Reading the interface of a minibinder for a MerR family protein

A protein surface that mixes charged side chains, aromatic rings and an exposed strand poses a chemical problem. Its polar groups are well served by water, so a binder must replace the hydrogen bonds it displaces while also covering the rings. Our target is a MerR HTH family regulatory protein from Rhodospirillaceae, and our binder is an 85-residue minibinder. All structures and binding effects here are computed, not measured.

Target sequence: MTAKPSYPAIVVSAVTGIPRNTLNSWIHRGCIPGTSETVAGRARTFSFADIVSLACIAELVNCGVSIRVAAEIFSRQDLRSWIDVHQEYEEAGLPEEPFYVSIIKARDTEGRDYVDFALMYNAAELQAEVAARRLAVILDVSAIRRETAEKLRGA

Starting binder sequence: MRRTEVSVRFAEPDGEVVAASVDDDNTLEIVIDAADVDADDVADVDAAADGDRLRVRFNMDSDSVQLNRFLGRNNLTIPYRLFLD

The two are predicted to dock like this:
Amino acid sequence: MTAKPSYPAIVVSAVTGIPRNTLNSWIHRGCIPGTSETVAGRARTFSFADIVSLACIAELVNCGVSIRVAAEIFSRQDLRSWIDVHQEYEEAGLPEEPFYVSIIKARDTEGRDYVDFALMYNAAELQAEVAARRLAVILDVSAIRRETAEKLRGA
Amino acid sequence: MRRTEVSVRFAEPDGEVVAASVDDDNTLEIVIDAADVDADDVADVDAAADGDRLRVRFNMDSDSVQLNRFLGRNNLTIPYRLFLD
Repeated sequence: MTAKPSYPAIVVSAVTGIPRNTLNSWIHRGCIPGTSETVAGRARTFSFADIVSLACIAELVNCGVSIRVAAEIFSRQDLRSWIDVHQEYEEAGLPEEPFYVSIIKARDTEGRDYVDFALMYNAAELQAEVAARRLAVILDVSAIRRETAEKLRGA
Repeated sequence: MRRTEVSVRFAEPDGEVVAASVDDDNTLEIVIDAADVDADDVADVDAAADGDRLRVRFNMDSDSVQLNRFLGRNNLTIPYRLFLD
């Protein structure tokens, strides 16, 4: 039986590249849902899935996606659980499957701005998404998970 | 954030999703032709036959692993749309 590790904010900041004050600001503004409760005088801790999600959010913010949109996407349980499954596969020595997220901002015929996003679980799904779109942000979530895990082992 | 519209589609063109919806309990229901889905992929999910079609249900919070596996094995994607204000 294994306990899931938890990490302090200083480690999260170092691994994701998010400055401590930015991370705190996002938490206090409620932009990062699903984080653990805090008790006065106790340091907030983060799960592995929290850190990978934050790394993905940071990449999206760097590409001009708003923090609220990025956080809404990466707060989803289906994303977070799949990140944990892939980490369990790696720890068991099993092959990892691809996992991608696409994000596209556009406007409908009634003038409403929207963001489309999709979770893609294999190369065929990625290829279909690329073929359907002229422009998209594509995150290789599996790559970010692997990089995050590697950085945490070296910490 | 705003309302999210949901649909489900096959990545490859020879399959068809008849209908998809999410209810207030965050339960996704997908209606697909039974011929387009491997029976082994629905053996452990909430699925019911409806003529030539299958109704497959996932709570997107509690069944998320099963949903992700089902989508990946059957080359299905969910394009979500978030309306901005």

The binder's last strand pairs with the target strand that carries V115 and F117, and its second helix lies against target D78, S81, W82 and Y121. Each mutant is built from, and compared with, the best design so far, called the parent sequence. Substitutions always refer to the binder.

We begin with M1F and T77D. Binder M1 rests against target E72, and binder T77 against target E125. In silico, the pair should sharply lower affinity for the target. The mutant has no reliable placement, so its contacts cannot be read. An aspartate beside E125 may be repelled, but the substitutions are not tested separately.

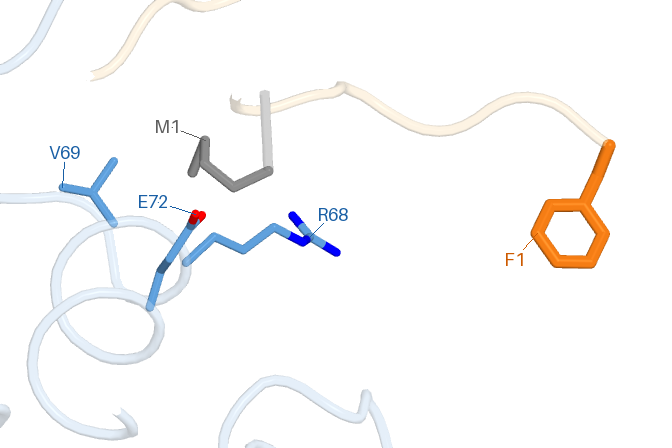
M1F overlaid on the parent pose near target R68, V69 and E72, with the old side chain gray, the new one orange and target residues blue. Dashes in these pictures mark polar contacts in a single prediction; some don't hold up in repeat predictions, and the text doesn't count them.

Now take S64V. The serine, in the binder's second helix, touches target D78 and hydrogen-bonds to target S81. Introduced into this binder, S64V is a predicted setback for binding, and the docking becomes uncertain. Valine has no hydroxyl, so loss of the hydrogen bond is a plausible contributor.

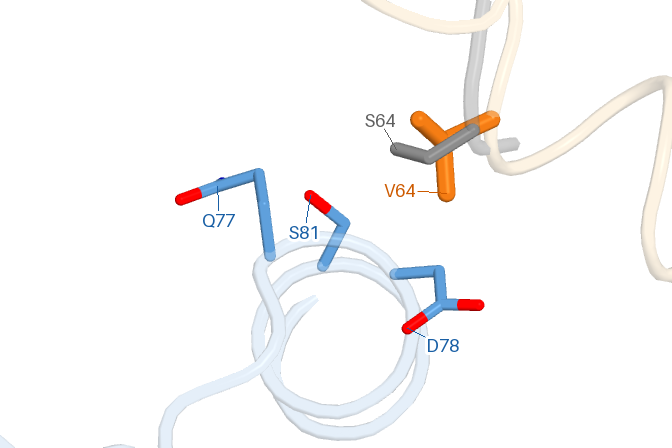
S64V beside target Q77, D78 and S81.

The next mutant combines M1F, S64D and F83L. Besides the M1 and S64 contacts just described, it involves binder F83, which lies against target R112 and Y114. If the binder is edited this way, it is expected to bind about as strongly, and the parent stays. Binder F1 meets target R68, V69 and E72, binder L83 only grazes target D113 and Y114, and binder T77 leaves target E125. Binder D64 keeps the bond to target S81. Gains and losses may cancel, but the tolerance of M1F here casts suspicion on T77D earlier.

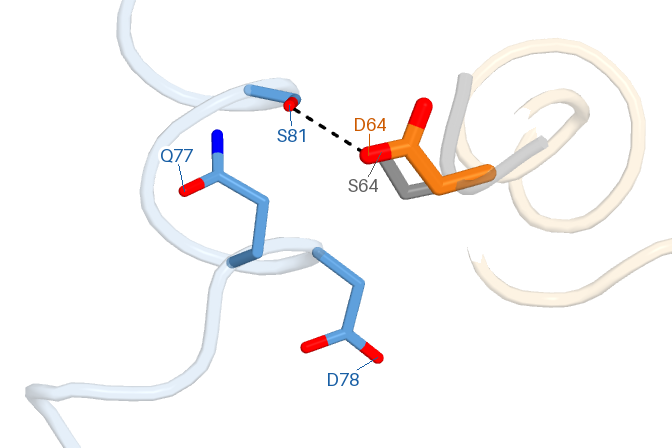
S64D beside target Q77, D78 and S81.

M1G removes the side chain that rests on target E72. In silico, it should raise affinity, and this mutant becomes the parent sequence. The glycine makes no lasting contact, and binder T77 loses its touch on target E125. The contacts do not explain the gain, though methionine on a carboxylate probably offers little to lose.

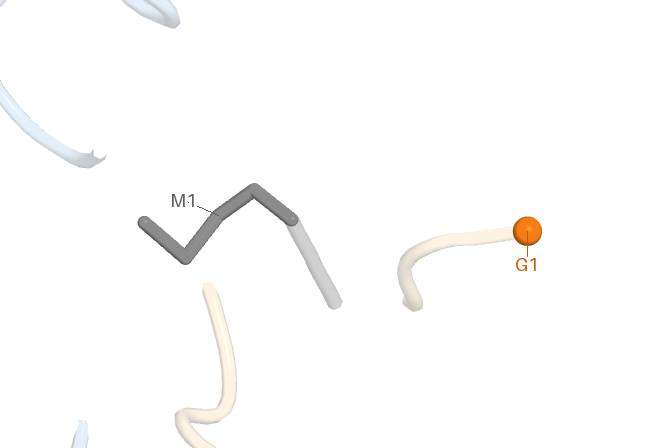
M1G, with the old binder overlaid on the new pose and no target residue close enough to draw.

Consider S64A, N68L and F83Y together. In this parent, binder S64 touches target Q77 as well as D78 and S81, and binder F83 touches target Y114. Binder N68 lies against target W82 and Y121, hydrogen-bonding to Y121 and the backbone of D78. The combination is a major predicted setback, with no dependable complex. Alanine and leucine cannot make side-chain hydrogen bonds, which may undo the helix's attachment.

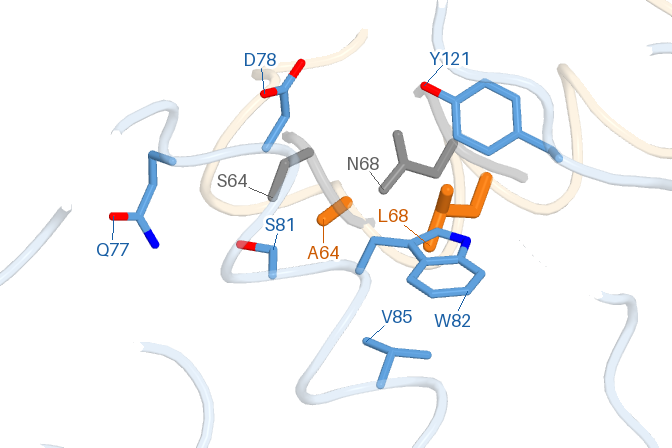
N68L and S64A among target Q77, D78, S81, W82, V85 and Y121.

R2E, M60H and I78T alter more marginal contacts. Binder R2 sits near the like charge of target R68, binder M60 brushes target R76, Q77 and D78, and binder I78 brushes target F117, A118 and L119. So edited, the binder is expected to bind far less strongly, and its position is unresolved. Such light contacts explain little; replacing two hydrophobic residues with polar ones may disturb the binder's own packing.

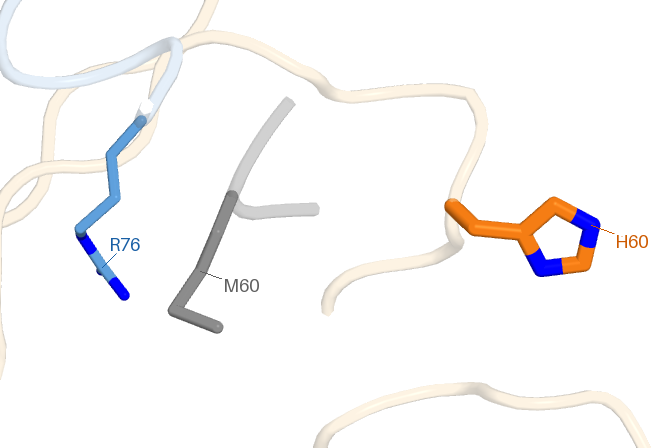
M60H overlaid on the parent pose near target R76.

Next come S64L and Y80W. Binder S64 supplies the bond to target S81, while binder Y80 hydrogen-bonds to target R76, lies against R76 and F117, and pairs with the F117 backbone. In silico, affinity should fall steeply. No convincing pose emerges. Both replacements add bulk and remove a hydroxyl, and either could be responsible.

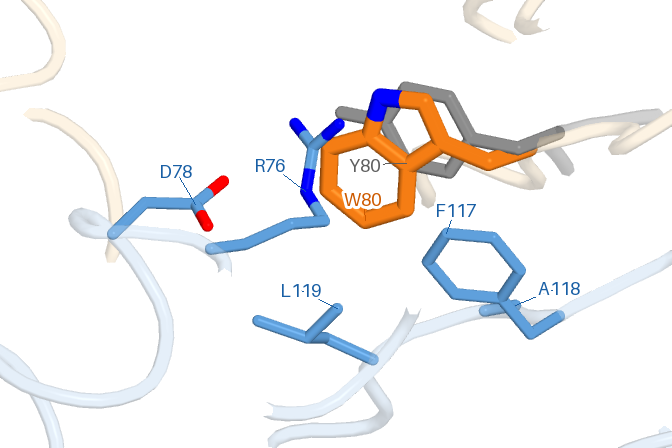
Y80W among target R76, D78, F117, A118 and L119.

L71A, L76A and I78V all shorten hydrophobic side chains. Binder L71 covers target Y121, the backbone of binder L76 hydrogen-bonds to target E125, and binder I78 skims the target strand. Together they are a large computed setback, leaving the docking unsettled. Alanine can still make a backbone bond, so lost packing, on Y121 or within the binder, seems the likelier cause.

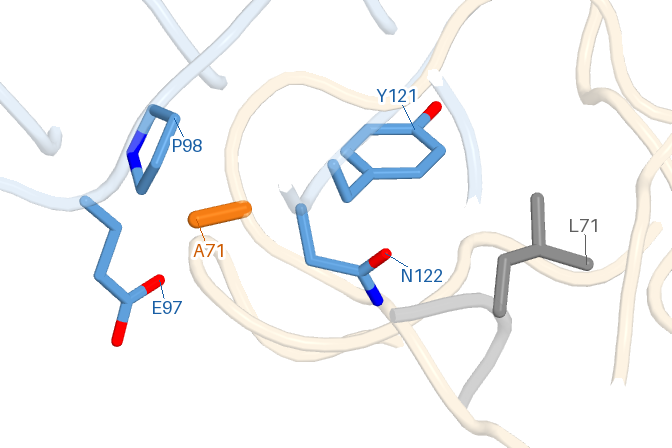
L71A overlaid on the parent pose near target E97, P98, Y121 and N122.

Turn to R2A, R9A and N75F. Binder R2 is near target R68, binder R9 forms a salt bridge with target E129 close to R133, and binder N75 hydrogen-bonds to target N122. With these substitutions, the binder is predicted to bind much more weakly and has no trustworthy pose. Losing the salt bridge and hydrogen bond may outweigh any relief from like charges.

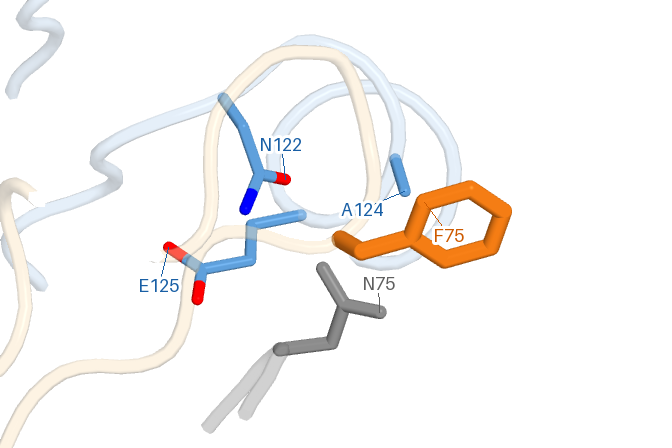
N75F overlaid on the parent pose near target N122, A124 and E125.

S64T adds a methyl group to the serine facing target Q77, D78 and S81. In silico, it should greatly lower affinity, and the model cannot place the mutant with confidence. Threonine retains a hydroxyl, so the parent's contacts offer no clear explanation.

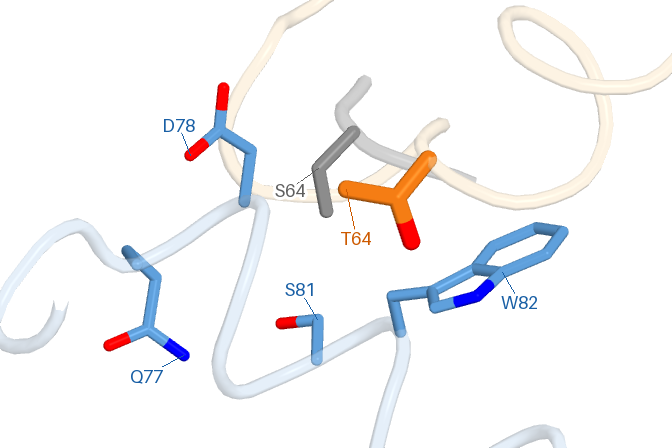
S64T beside target Q77, D78, S81 and W82.

Another mutant carries L71F, L76F and L82G. Binder L71 and L76 meet target Y121 and E125, respectively, while binder L82 lies against target E72 and F117 and pairs with the V115 backbone. The set is a severe predicted setback, without a credible complex. Glycine removes packing and tends to loosen a strand, and the new rings may also crowd their neighbors.

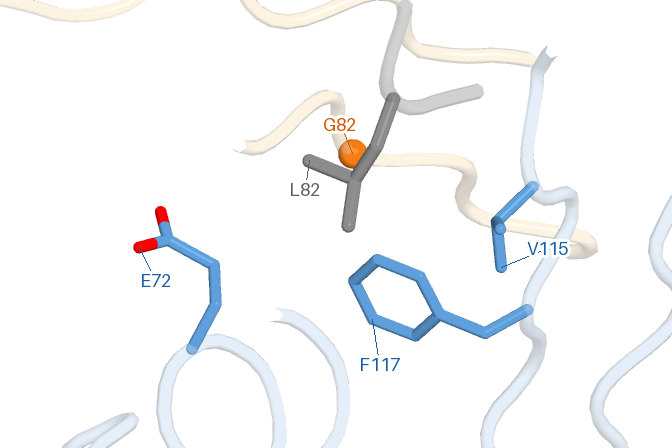
L82G overlaid on the parent pose near target E72, V115 and F117.

F10Q changes a binder loop residue with no persistent target contact. If the binder is edited this way, it is expected to bind less strongly. The glutamine also stays clear of the target, although binder V65 gains a contact with target W82. The loss is presumably indirect.

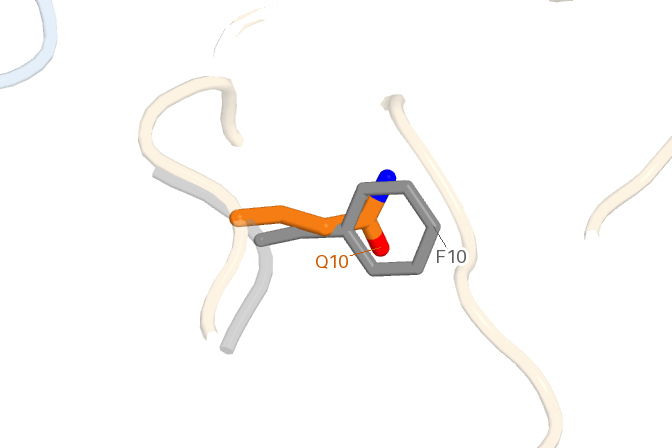
F10Q, with no target residue close enough to draw.

V17P also changes a loop residue that has no regular contact with the target. In silico, it should cut affinity sharply, and no firm pose is found. Proline restricts the backbone and might reshape the loop in this parent, but the contacts do not tell us.

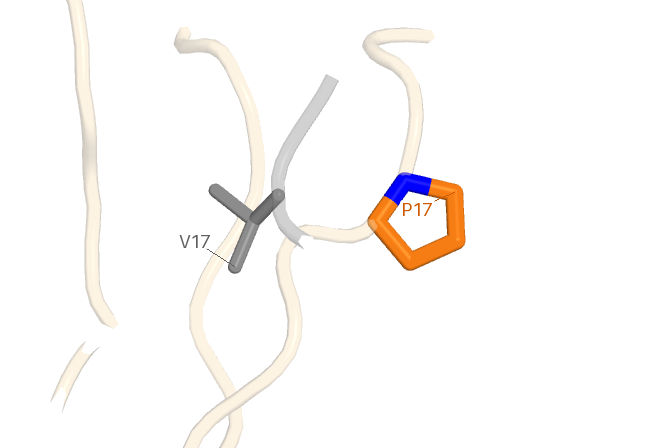
V17P overlaid on the parent pose, with no target residue close enough to draw.

Now pair D33A with S64T. Binder D33, in the third strand, has no stable target contact, and binder S64 faces target Q77, D78 and S81. Introduced together, they are a large predicted improvement, and this mutant becomes the parent sequence. Binder T64 keeps the serine's contacts, including the bond to S81, and binder T77 returns to target E125. Since S64T alone fares badly in the same parent, D33A makes the difference in the threonine background. It makes no contact itself, so it may act through the binder's fold or charge.

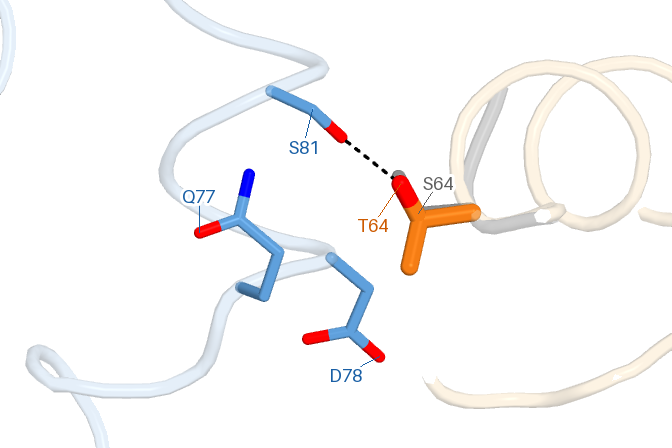
S64T beside target Q77, D78 and S81.

R69I and L76N follow. Binder R69 lightly touches target W82 and Y89, and binder L76 bonds to target E125 through its backbone. So edited, the binder is expected to bind far more weakly, with no reliable docking. Every mutant replacing L76 has fared poorly, suggesting a structural role for leucine, though other substitutions always accompany the change.

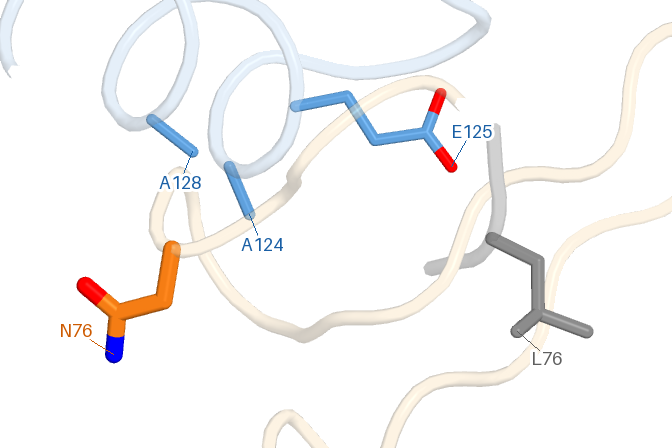
L76N overlaid on the parent pose near target A124, E125 and A128.

Take V17P, T27I and P79G. Binder V17 and T27 make no sustained target contact, and binder P79 grazes target F117 and A118. In silico, the trio should raise affinity, and it becomes the parent sequence. The new residues add no contacts themselves. Elsewhere, binder R2 gains a salt bridge to target E72 and binder R3 approaches the like charge of target R112, while binder G72 and T77 lose target N122 and E125, respectively. Removing proline may let the pairing strand settle, but no substitution is isolated here. Notice that V17P, unfavorable alone in an earlier parent, is accepted in this company.

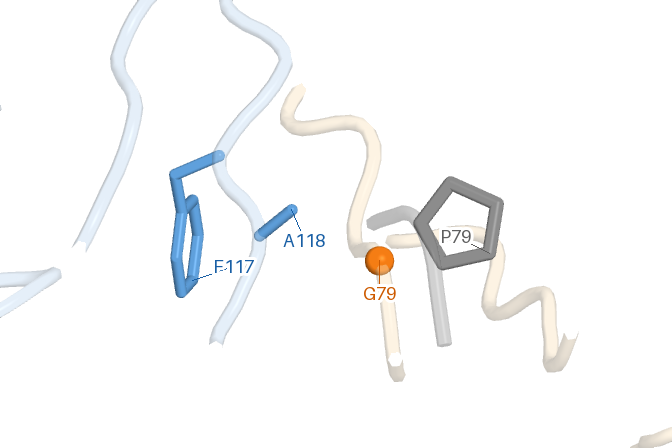
P79G beside target F117 and A118.

L71F and R81H affect separate patches. Binder L71 covers target Y121, while binder R81 lies against target Y114 and D116, hydrogen-bonding to the first and forming a salt bridge with the second. The pair is a major computed setback, and its placement is uncertain. Histidine, shorter and mostly neutral, probably cannot keep the salt bridge, although L71F may share the blame.

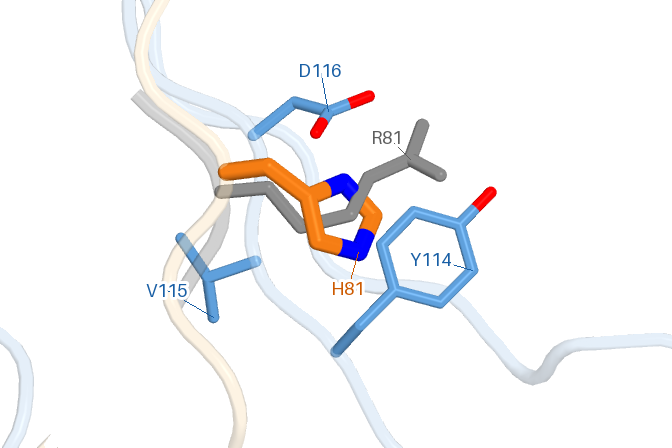
R81H beside target Y114, V115 and D116.

I78V, L82Y and L84M run along the pairing segment. Binder I78 now packs and pairs with target L119, and binder L82 meets target E72, V115 and F117. Binder L84 pairs with target D113 and also touches Y114 and V115. With these changes, predicted binding is far weaker, and no dependable pose remains. Side-chain shape may matter here even though the pairing uses backbone atoms.

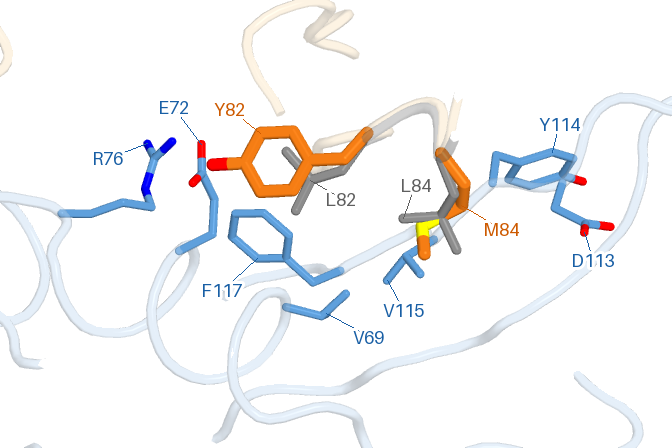
L82Y and L84M among target V69, E72, R76, D113, Y114, V115 and F117.

Consider N68Q with Y80I. Binder N68 hydrogen-bonds to target Y121 and the D78 backbone, and binder Y80 now hydrogen-bonds to both target R76 and D78. In silico, the pair should strongly lower affinity. Binder Q68 still touches target Y121 but bonds to E97 instead. Binder I80 keeps its packing and strand pairing but loses the hydroxyl's bonds. Binder T64 lets go of target Q77 and S81, and binder N75 of target N122, while binder P13 reaches target A128 and A131. The binder appears to shift as its polar network comes apart.

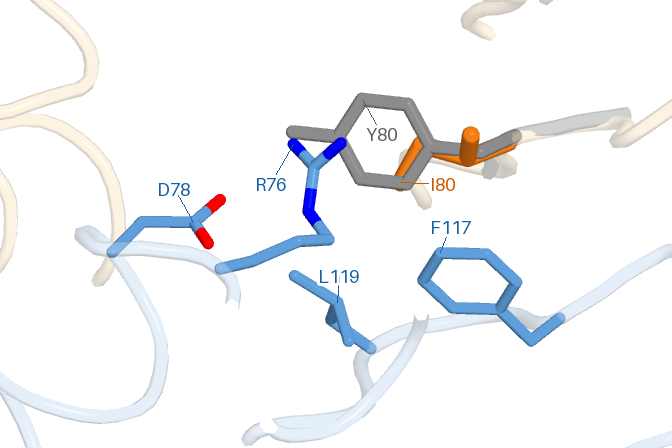
Y80I among target R76, D78, F117 and L119.

The best design overall carries M1G, V17P, T27I, D33A, S64T and P79G. Its modelled interface is confident, and its predicted binding is far better than that of the starting binder.

Final binder sequence: GRRTEVSVRFAEPDGEPVAASVDDDNILEIVIAAADVDADDVADVDAAADGDRLRVRFNMDSDTVQLNRFLGRNNLTIGYRLFLD

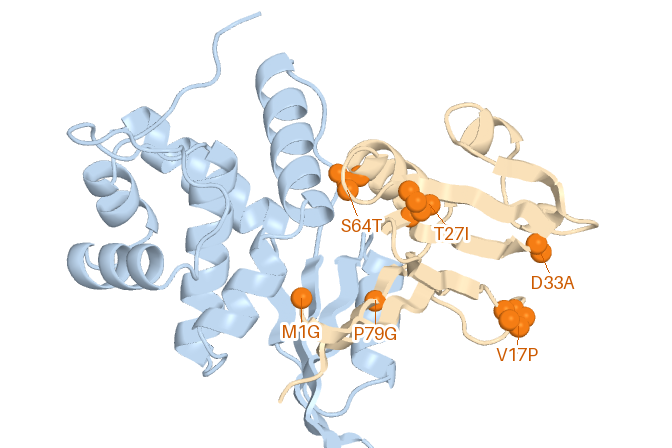
The whole final complex, with the target pale blue, the binder pale orange and side chains that differ from the start shown as orange spheres.

What does this target want? The predictions favor a binder strand paired with target D113, V115, F117 and L119, with aliphatic side chains at binder positions 78, 82 and 84. They favor tyrosine at binder 80 for target R76 and D78, and arginine at binder 81 for target D116. On the binder helix, they favor a small hydrogen-bonding residue at 64 for target S81, asparagine at 68 for target D78 and Y121, and leucine at 71 over that ring. Binder R2, R9 and N75 add polar links to target E72, E129 and N122.

The predictions discourage stripping these polar groups, resizing the packing leucines, or placing an acid beside target E125. Much of this evidence comes from combined substitutions, so individual preferences remain inferences. Of the retained substitutions, only T64 makes a firm target contact, which suggests that positions supporting the interface also matter and must be judged in the sequence that surrounds them.